Client: The target is the Rho GTPase-activating protein gacHH from Dictyostelium discoideum: SNKESLPFRRDVIEKVINHLRENSLDTEGIFRLSGNMESVRGIVKSFAHGEPNLSFEVHNISNALKHYLRSLDPPLIPYEFFLMLLDARKNEDAETIRNIFWKIPSDNRVVLTLLVDLMVKISENSNVNKMNSKNLSIVFGPTILKPRTPTLDRMALMTETQLQCGIIQTFIEDFHYIF

The starting binder is an antibody Fv: VH: EVQLVESGGDLVQPGGSLRLSCAASGFTFSWYWMHWVRQAPGKGLEWVSFISDDSSSHYYADSVKDRFTISRDNAKKSLYLQMTSLRAEDTAVYYCAKDKDDAFDIWGQGTLVTVSS VL: EIVMTQSPATLSVSPGERATLSCRASQSVRSGLHWYQQKPGQAPRRLIYAASTRATGIPARFSGSGSGTEFTLTISSLQSEDFAIYYCQQWYEYPPTFGGGTKVEIK

Computed backbone of the complex, before any changes:
Amino acid sequence: SNKESLPFRRDVIEKVINHLRENSLDTEGIFRLSGNMESVRGIVKSFAHGEPNLSFEVHNISNALKHYLRSLDPPLIPYEFFLMLLDARKNEDAETIRNIFWKIPSDNRVVLTLLVDLMVKISENSNVNKMNSKNLSIVFGPTILKPRTPTLDRMALMTETQLQCGIIQTFIEDFHYIF
Amino acid sequence: EVQLVESGGDLVQPGGSLRLSCAASGFTFSWYWMHWVRQAPGKGLEWVSFISDDSSSHYYADSVKDRFTISRDNAKKSLYLQMTSLRAEDTAVYYCAKDKDDAFDIWGQGTLVTVSS
Amino acid sequence: EIVMTQSPATLSVSPGERATLSCRASQSVRSGLHWYQQKPGQAPRRLIYAASTRATGIPARFSGSGSGTEFTLTISSLQSEDFAIYYCQQWYEYPPTFGGGTKVEIK
Repeated sequence: SNKESLPFRRDVIEKVINHLRENSLDTEGIFRLSGNMESVRGIVKSFAHGEPNLSFEVHNISNALKHYLRSLDPPLIPYEFFLMLLDARKNEDAETIRNIFWKIPSDNRVVLTLLVDLMVKISENSNVNKMNSKNLSIVFGPTILKPRTPTLDRMALMTETQLQCGIIQTFIEDFHYIF
Repeated sequence: EVQLVESGGDLVQPGGSLRLSCAASGFTFSWYWMHWVRQAPGKGLEWVSFISDDSSSHYYADSVKDRFTISRDNAKKSLYLQMTSLRAEDTAVYYCAKDKDDAFDIWGQGTLVTVSS
Repeated sequence: EIVMTQSPATLSVSPGERATLSCRASQSVRSGLHWYQQKPGQAPRRLIYAASTRATGIPARFSGSGSGTEFTLTISSLQSEDFAIYYCQQWYEYPPTFGGGTKVEIK
């Protein structure tokens, strides 16, 4: 069956991120713990229709954002940036990562900035919420940064996964330099 | 009574395949990231693989990355490790472990995999 | 990946005495360092997480300290059940890695 992709709705994502910034910084396991999947599916549908329904427990909202971002085609970080970012991360080149970030289309950059800023705020409160930069990078790496064509070679896929996580962790830890 | 129980360990020949299972009880399985960790006889602990709560993230140690596949079934509260192209160095007790606070708070008792001609 | 080096490999200690086990990381893991105890024929058990926090049910004689690259597990008065192998493990960054272990045995 066809995999259903969802439209990129900047205004929806901004509302959801702002809601989470107000309501999730003290929540243990935010983005790591599962929500109720029936609720999550309904919330994702509301995001796709442009009318986000945020009247749910915060884990359902965070999971819905995660699933929504995963369903975007093209992804939040457009496909053409994938290999450049992975190569820059492989070379541990934060300056090049910053340069690539600023070439991303402006709507995507705004959303990415808000999303990473949320992750920074969550990680700064990790003594309470138990979500540090490494945990968040594991959640968001493959969610927002992925290749146009799925990688079939298992060794290449493992290297790719490590670099995807490393890029997001770099975004969080070097936020003020890159963003 | 929080438990993890591994099964499926066996004696296999090099190049063979084996599927390990880990049954969870006493906690909300779908909330936690899960790991496989192995220990060769008389040796230390070696991390093998982990899988996130919704299976969207799964990672492998370099030593197993093209041969092993981790999966989970949250409805059955079960974790799996599909092993292929087994080698003598894969001989070990395999533990499943629950991730809490970046540490492994609950371990199973392990299942022995022996790879020998 | 971050290499964890434990010393000594074997520590011979009399019951009632203090044991001090060391763990060094090849690069900073901040406080993302954990300790496990493994008795013969048993699975590992979590003792200390986040460098210094005792897991639920772990006796007060076990304490952890350190940050960055240097970490210590101290057992203040060894009991007969404490003779075991102790492992440190980091998951400050991917992939998680274990030290080689320190065997604490009766002197």

What is the site like?

Consultant: Target loops supply Glu28, Arg32, Ser34 and Lys130, while helices supply basic Arg70 and Lys134 and nonpolar Ile138 and Met158. Binder residues carry H: or L: for the heavy or light chain, target residues have no prefix, and numbering is sequential along each chain. All structures and outcomes here are computed, not measured, and may be mistaken.

Client: Does H:D53Q with H:D101K weaken or strengthen binding?

Consultant: It weakens predicted binding, so the start remains the running best. There, H:Asp53 in CDR-H2 hydrogen-bonds to Ser34, and H:Asp101 in CDR-H3 sits near the like-charged Glu28. Lysine might seem a natural partner for that glutamate, but the variant has no reliable pose, and neither substitution can be blamed individually.

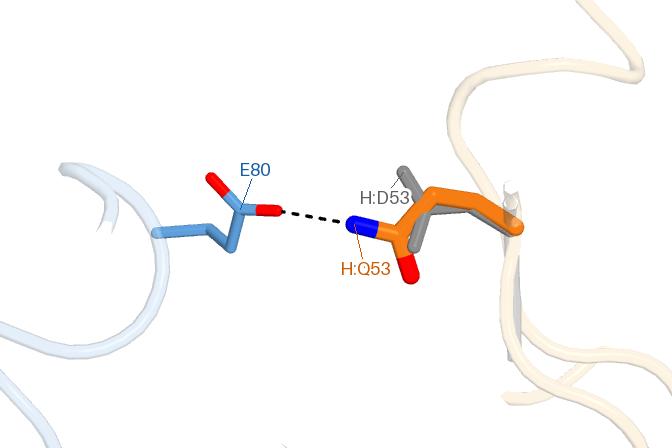
H:D53Q is shown near target Glu80, with the old binder laid onto the new pose, the old side chain gray, the new one orange and target residues blue. Each close-up shows one of several predicted models, with close polar atoms joined by dashes; the text goes by what most predictions agree on, which may be fewer bonds.

Client: Is H:D99W with H:D101Y enhancing, neutral or detrimental for affinity?

Consultant: Detrimental, by prediction, and neither is kept. Removing the charge at H:101 could ease repulsion from Glu28, but tryptophan cannot replace the salt bridge from H:Asp99, also in CDR-H3, to Arg32. That loss is a plausible cause, though the new contacts are too uncertain to describe.

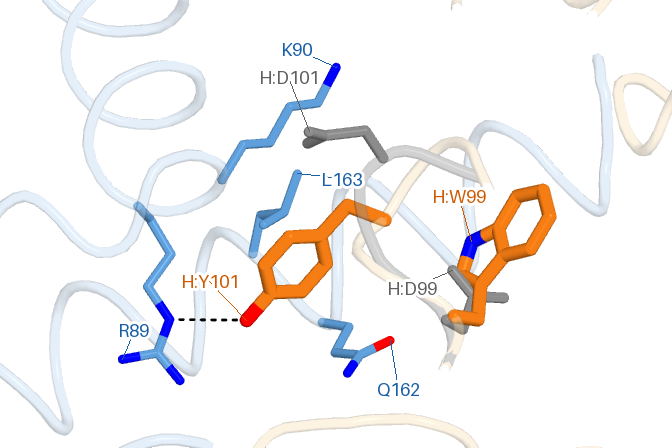
H:D99W and H:D101Y appear with target Arg89, Lys90, Gln162 and Leu163, the old binder overlaid on the new pose.

Client: Following H:D101W and L:A50W, how does the binder compare with the running best?

Consultant: It is predicted to bind far better and becomes the running best. H:Trp101 replaces the like-charge pairing with packing against Glu28, Gly29, Leu33 and Lys130. In CDR-L2, where alanine has no consistent contact, L:Trp50 reaches Ser126, Asn127 and Lys130. The broad rings probably bury enough surface around Lys130 to outweigh losses such as the H:Lys100 salt bridge to Glu28, but their separate shares are unknown.

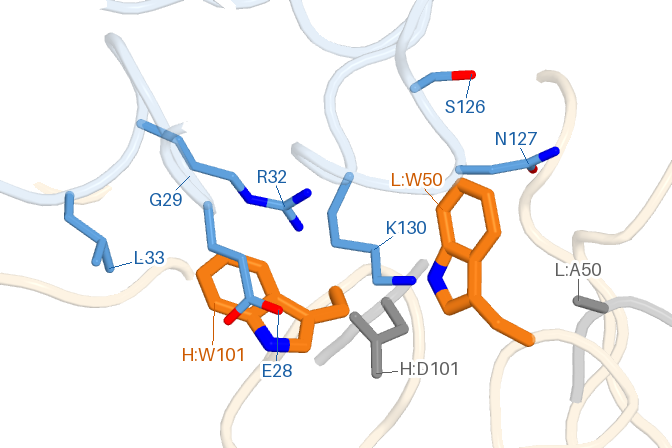
H:D101W and L:A50W are shown with target Glu28, Gly29, Arg32, Leu33, Ser126, Asn127 and Lys130.

Client: Is the variant with H:D99V and L:W50A worth pursuing for binding?

Consultant: No, it is expected to bind far worse, and the running best stands. Valine lacks the charge that pairs H:Asp99 with Arg32, and alanine lacks the ring that covers Ser126, Asn127 and Lys130. Either loss could matter, and no dependable pose emerges.

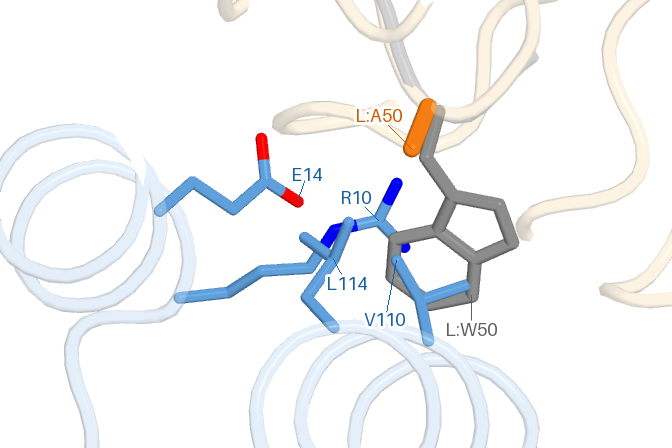
L:W50A appears with target Arg10, Glu14, Val110 and Leu114, the old binder superimposed on the new pose.

Client: How does H:D102I change affinity for the target?

Consultant: It lowers predicted affinity sharply and is dropped. H:Asp102 in CDR-H3 forms salt bridges with Arg32 and Lys134 and hydrogen-bonds to Asn135. Isoleucine can do none of that, and the binder's placement becomes uncertain. As the only substitution, it suggests that this basic, polar patch needs the carboxylate.

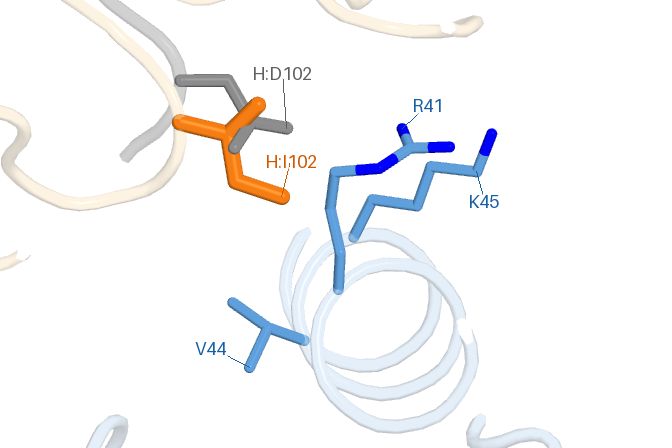
H:D102I appears with target Arg41, Val44 and Lys45, the old binder laid onto the new pose.

Client: Do H:S57I and H:W101Y together weaken or strengthen binding?

Consultant: Neither; predicted binding is about steady, so the running best stays. In CDR-H2, H:Ser57 hydrogen-bonds to the Ile138 backbone, whereas isoleucine rests against Ile138, Pro142 and Thr161. H:Tyr101 still meets Glu28, Gly29 and Lys130 but misses Leu33, and H:Phe50 loses touch with Ile138. A gain may offset a loss, or both substitutions may matter little.

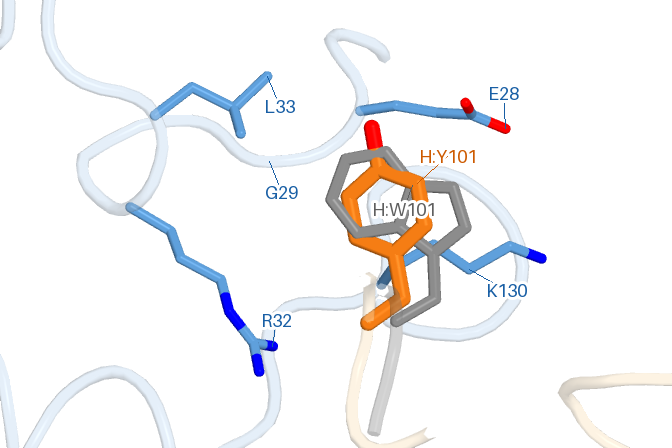
H:W101Y is shown with target Glu28, Gly29, Arg32, Leu33 and Lys130.

Client: How would you classify the effect of H:W33K with H:S57A on affinity?

Consultant: Strongly detrimental, as modelled, so both are set aside. H:Trp33 in CDR-H1 lies against Arg32, Asn135 and Ile138. Lysine would remove that flat surface and bring positive charge near Arg32, while alanine at H:57 lacks a hydroxyl for the Ile138 backbone. Without a trustworthy pose, these remain possible reasons only.

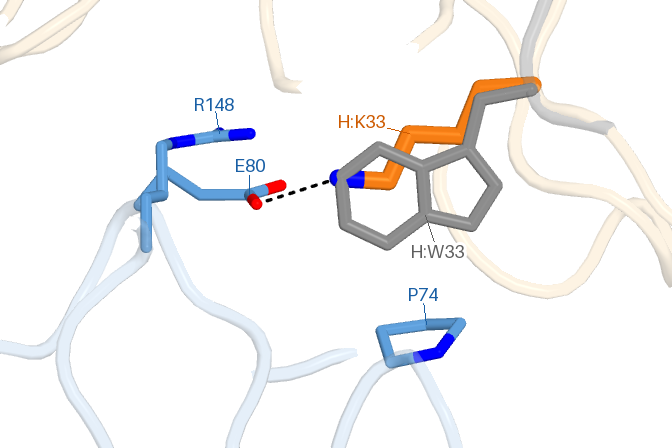
H:W33K appears with target Pro74, Glu80 and Arg148, the old binder overlaid on the new pose.

Client: With H:S57V and L:E93D, how does binding compare with the running best?

Consultant: It is computed to be far better, and this becomes the running best. H:Val57 trades serine's hydrogen bond for contact with Ile138, Pro142, Thr161 and Cys165, a largely nonpolar patch that plausibly suits a compact branched side chain. In CDR-L3, L:Glu93 only grazes Lys134, while the shorter L:Asp93 hydrogen-bonds to Gln169. H:Trp101 also gains a hydrogen bond to Glu28. The credit belongs to the pair.

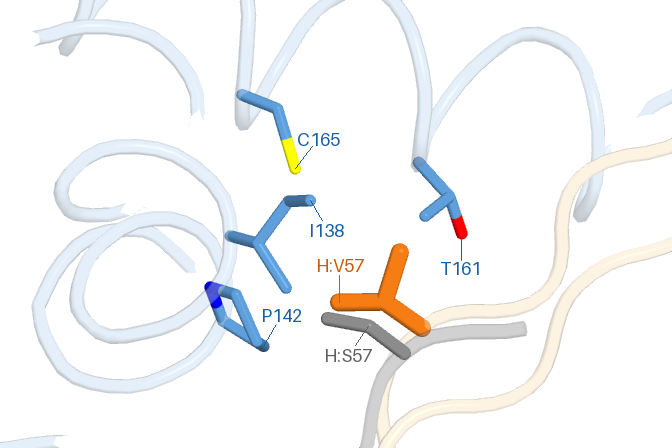
H:S57V is shown with target Ile138, Pro142, Thr161 and Cys165.

Client: Is the H:D99Q variant worth pursuing?

Consultant: No, its predicted binding is far worse, and it finds no convincing pose. Glutamine can hydrogen-bond but has no charge for the salt bridge to Arg32. This isolates the position, and agrees with the tryptophan and valine variants in suggesting that H:99 needs its acid.

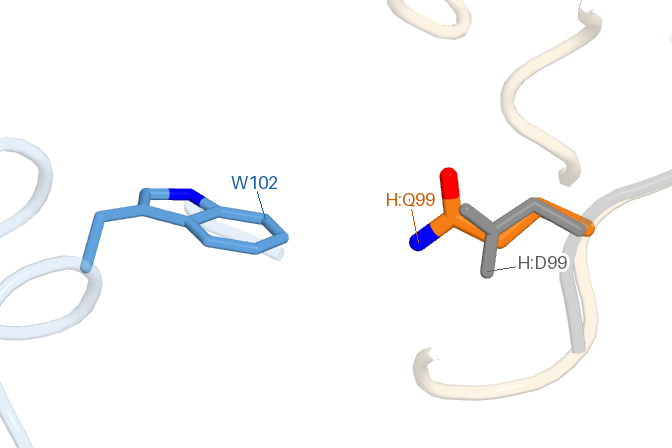
H:D99Q appears with target Trp102, the old binder superimposed on the new pose.

Client: What does H:D54Y do to affinity?

Consultant: It is expected to lower it, so the aspartate stays. H:Asp54 in CDR-H2 forms a salt bridge with Arg70, whereas tyrosine leans on His67 instead. H:Trp31 gains contact with Gly35, but H:Val57 loses Cys165 and H:Thr69 loses its hydrogen bond to Arg154. The new packing apparently does not repay what is given up.

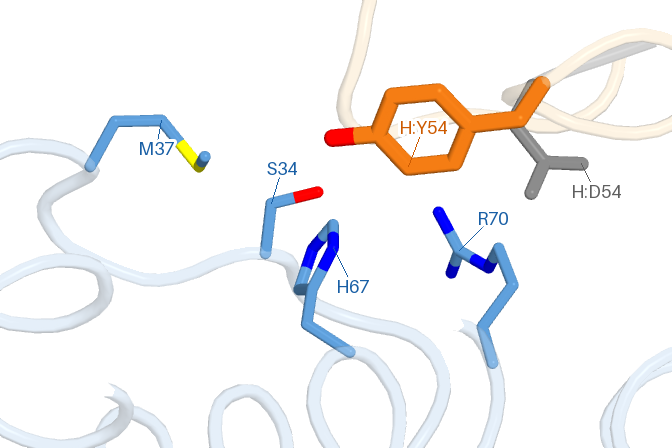
H:D54Y is shown with target Ser34, Met37, His67 and Arg70.

Client: Does L:Y94W weaken or strengthen binding?

Consultant: It strengthens predicted binding slightly and joins the running best. L:Tyr94 in CDR-L3 hydrogen-bonds to Gln162, while tryptophan settles against Lys134 and Ile138. The larger ring probably covers more nonpolar surface. H:Tyr59 loses contact with Ile138 and H:Trp101 loses its hydrogen bond to Glu28, which may keep the gain small.

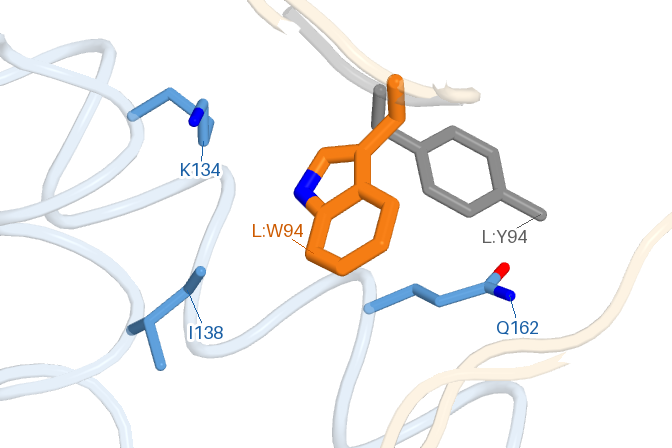
L:Y94W is shown with target Lys134, Ile138 and Gln162.

Client: Would you call H:Y59H with L:W91Q enhancing, neutral or detrimental?

Consultant: Strongly detrimental to computed affinity, and neither is kept. Histidine at H:59 in CDR-H2 preserves tyrosine's contact with Gln162. In CDR-L3, L:Gln91 keeps the backbone hydrogen bond to Lys134 and adds one from its side chain, but forfeits tryptophan's packing against Lys134 and Ile138. The H:Asp102 salt bridge to Lys134 also disappears. Disruption there is a plausible cause, though the substitutions are not separated.

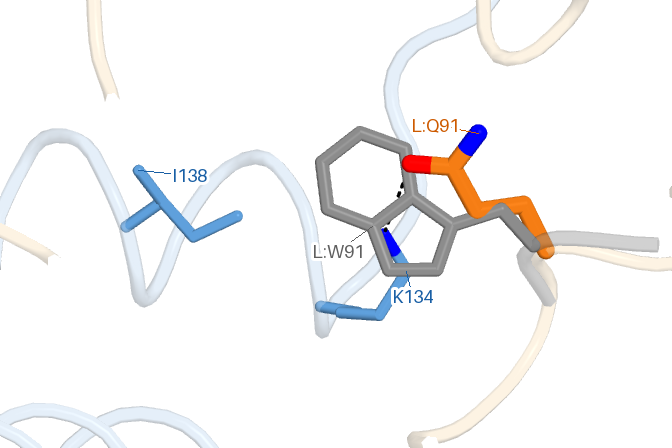
L:W91Q is shown with target Lys134 and Ile138.

Client: After H:W31S and H:K100Q, how does the binder compare with the running best?

Consultant: It is predicted to bind comparably, and the running best is unchanged. At H:31 in CDR-H1, ring contact with Ser34 gives way to a hydrogen bond with the same residue. At H:100 in CDR-H3, lysine and glutamine alike only brush Arg32. Both positions seem tolerant of these substitutions.

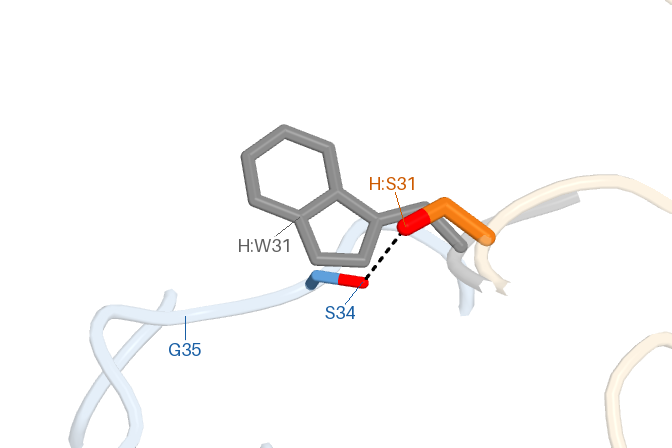
H:W31S is shown with target Ser34 and Gly35.

Client: Is H:W33Y with L:W91Q worth pursuing for binding?

Consultant: No, modelled binding is far worse. H:Tyr33 retains Arg32 and Ile138 but no longer reaches Asn135, and L:Gln91 again swaps ring packing for a hydrogen bond to Lys134. The H:Asp54 salt bridge to Arg70 is also lost. Both variants with L:W91Q fare badly, which points toward L:Trp91 without isolating it.

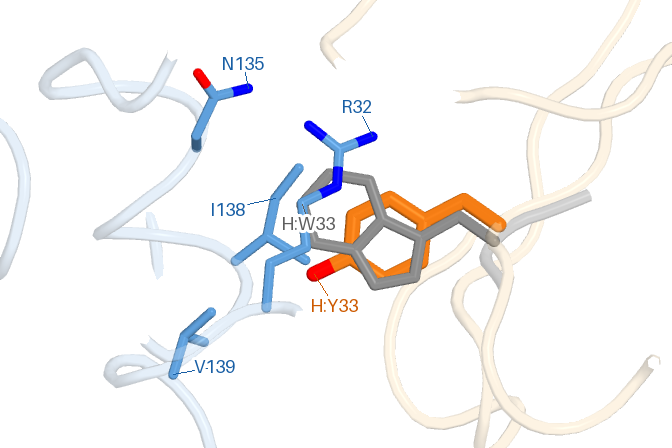
H:W33Y is shown with target Arg32, Asn135, Ile138 and Val139.

Client: Which design ranks highest overall?

Consultant: The one carrying H:S57V, H:D101W, L:A50W, L:E93D and L:Y94W, which is predicted to bind far better than the start: VH: EVQLVESGGDLVQPGGSLRLSCAASGFTFSWYWMHWVRQAPGKGLEWVSFISDDSSVHYYADSVKDRFTISRDNAKKSLYLQMTSLRAEDTAVYYCAKDKWDAFDIWGQGTLVTVSS VL: EIVMTQSPATLSVSPGERATLSCRASQSVRSGLHWYQQKPGQAPRRLIYWASTRATGIPARFSGSGSGTEFTLTISSLQSEDFAIYYCQQWYDWPPTFGGGTKVEIK

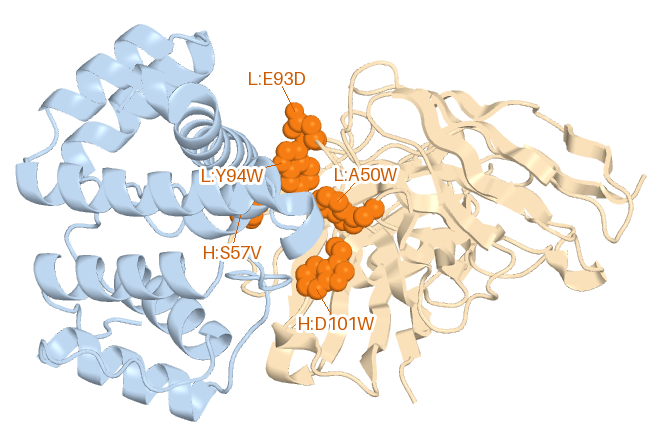
The whole final complex shows the target pale blue, the binder pale orange and side chains that differ from the start as orange spheres.

Client: What does this target want from a binder?

Consultant: The predictions favor acids facing its basic residues: H:Asp99 at Arg32, H:Asp102 at Arg32 and Lys134, and H:Asp54 at Arg70. Single substitutions support each, most strongly the CDR-H3 pair.

Around those charges, they favor broad aromatic rings: H:Trp101 and L:Trp50 flanking Lys130, H:Trp33 against Arg32 and Ile138, and L:Trp91 and L:Trp94 over Lys134 and Ile138. A compact nonpolar side chain at H:57 does well alongside L:Asp93, although the latter's Gln169 bond is not evident in the final complex. Apart from the slight gain with L:Trp94, these preferences rest on paired substitutions.

H:31 and H:100 appear to leave room for variation. The predictions favor avoiding an acid beside Glu28, uncharged replacements for the salt-bridging aspartates, and smaller polar side chains in place of the central tryptophans, even where they add a hydrogen bond.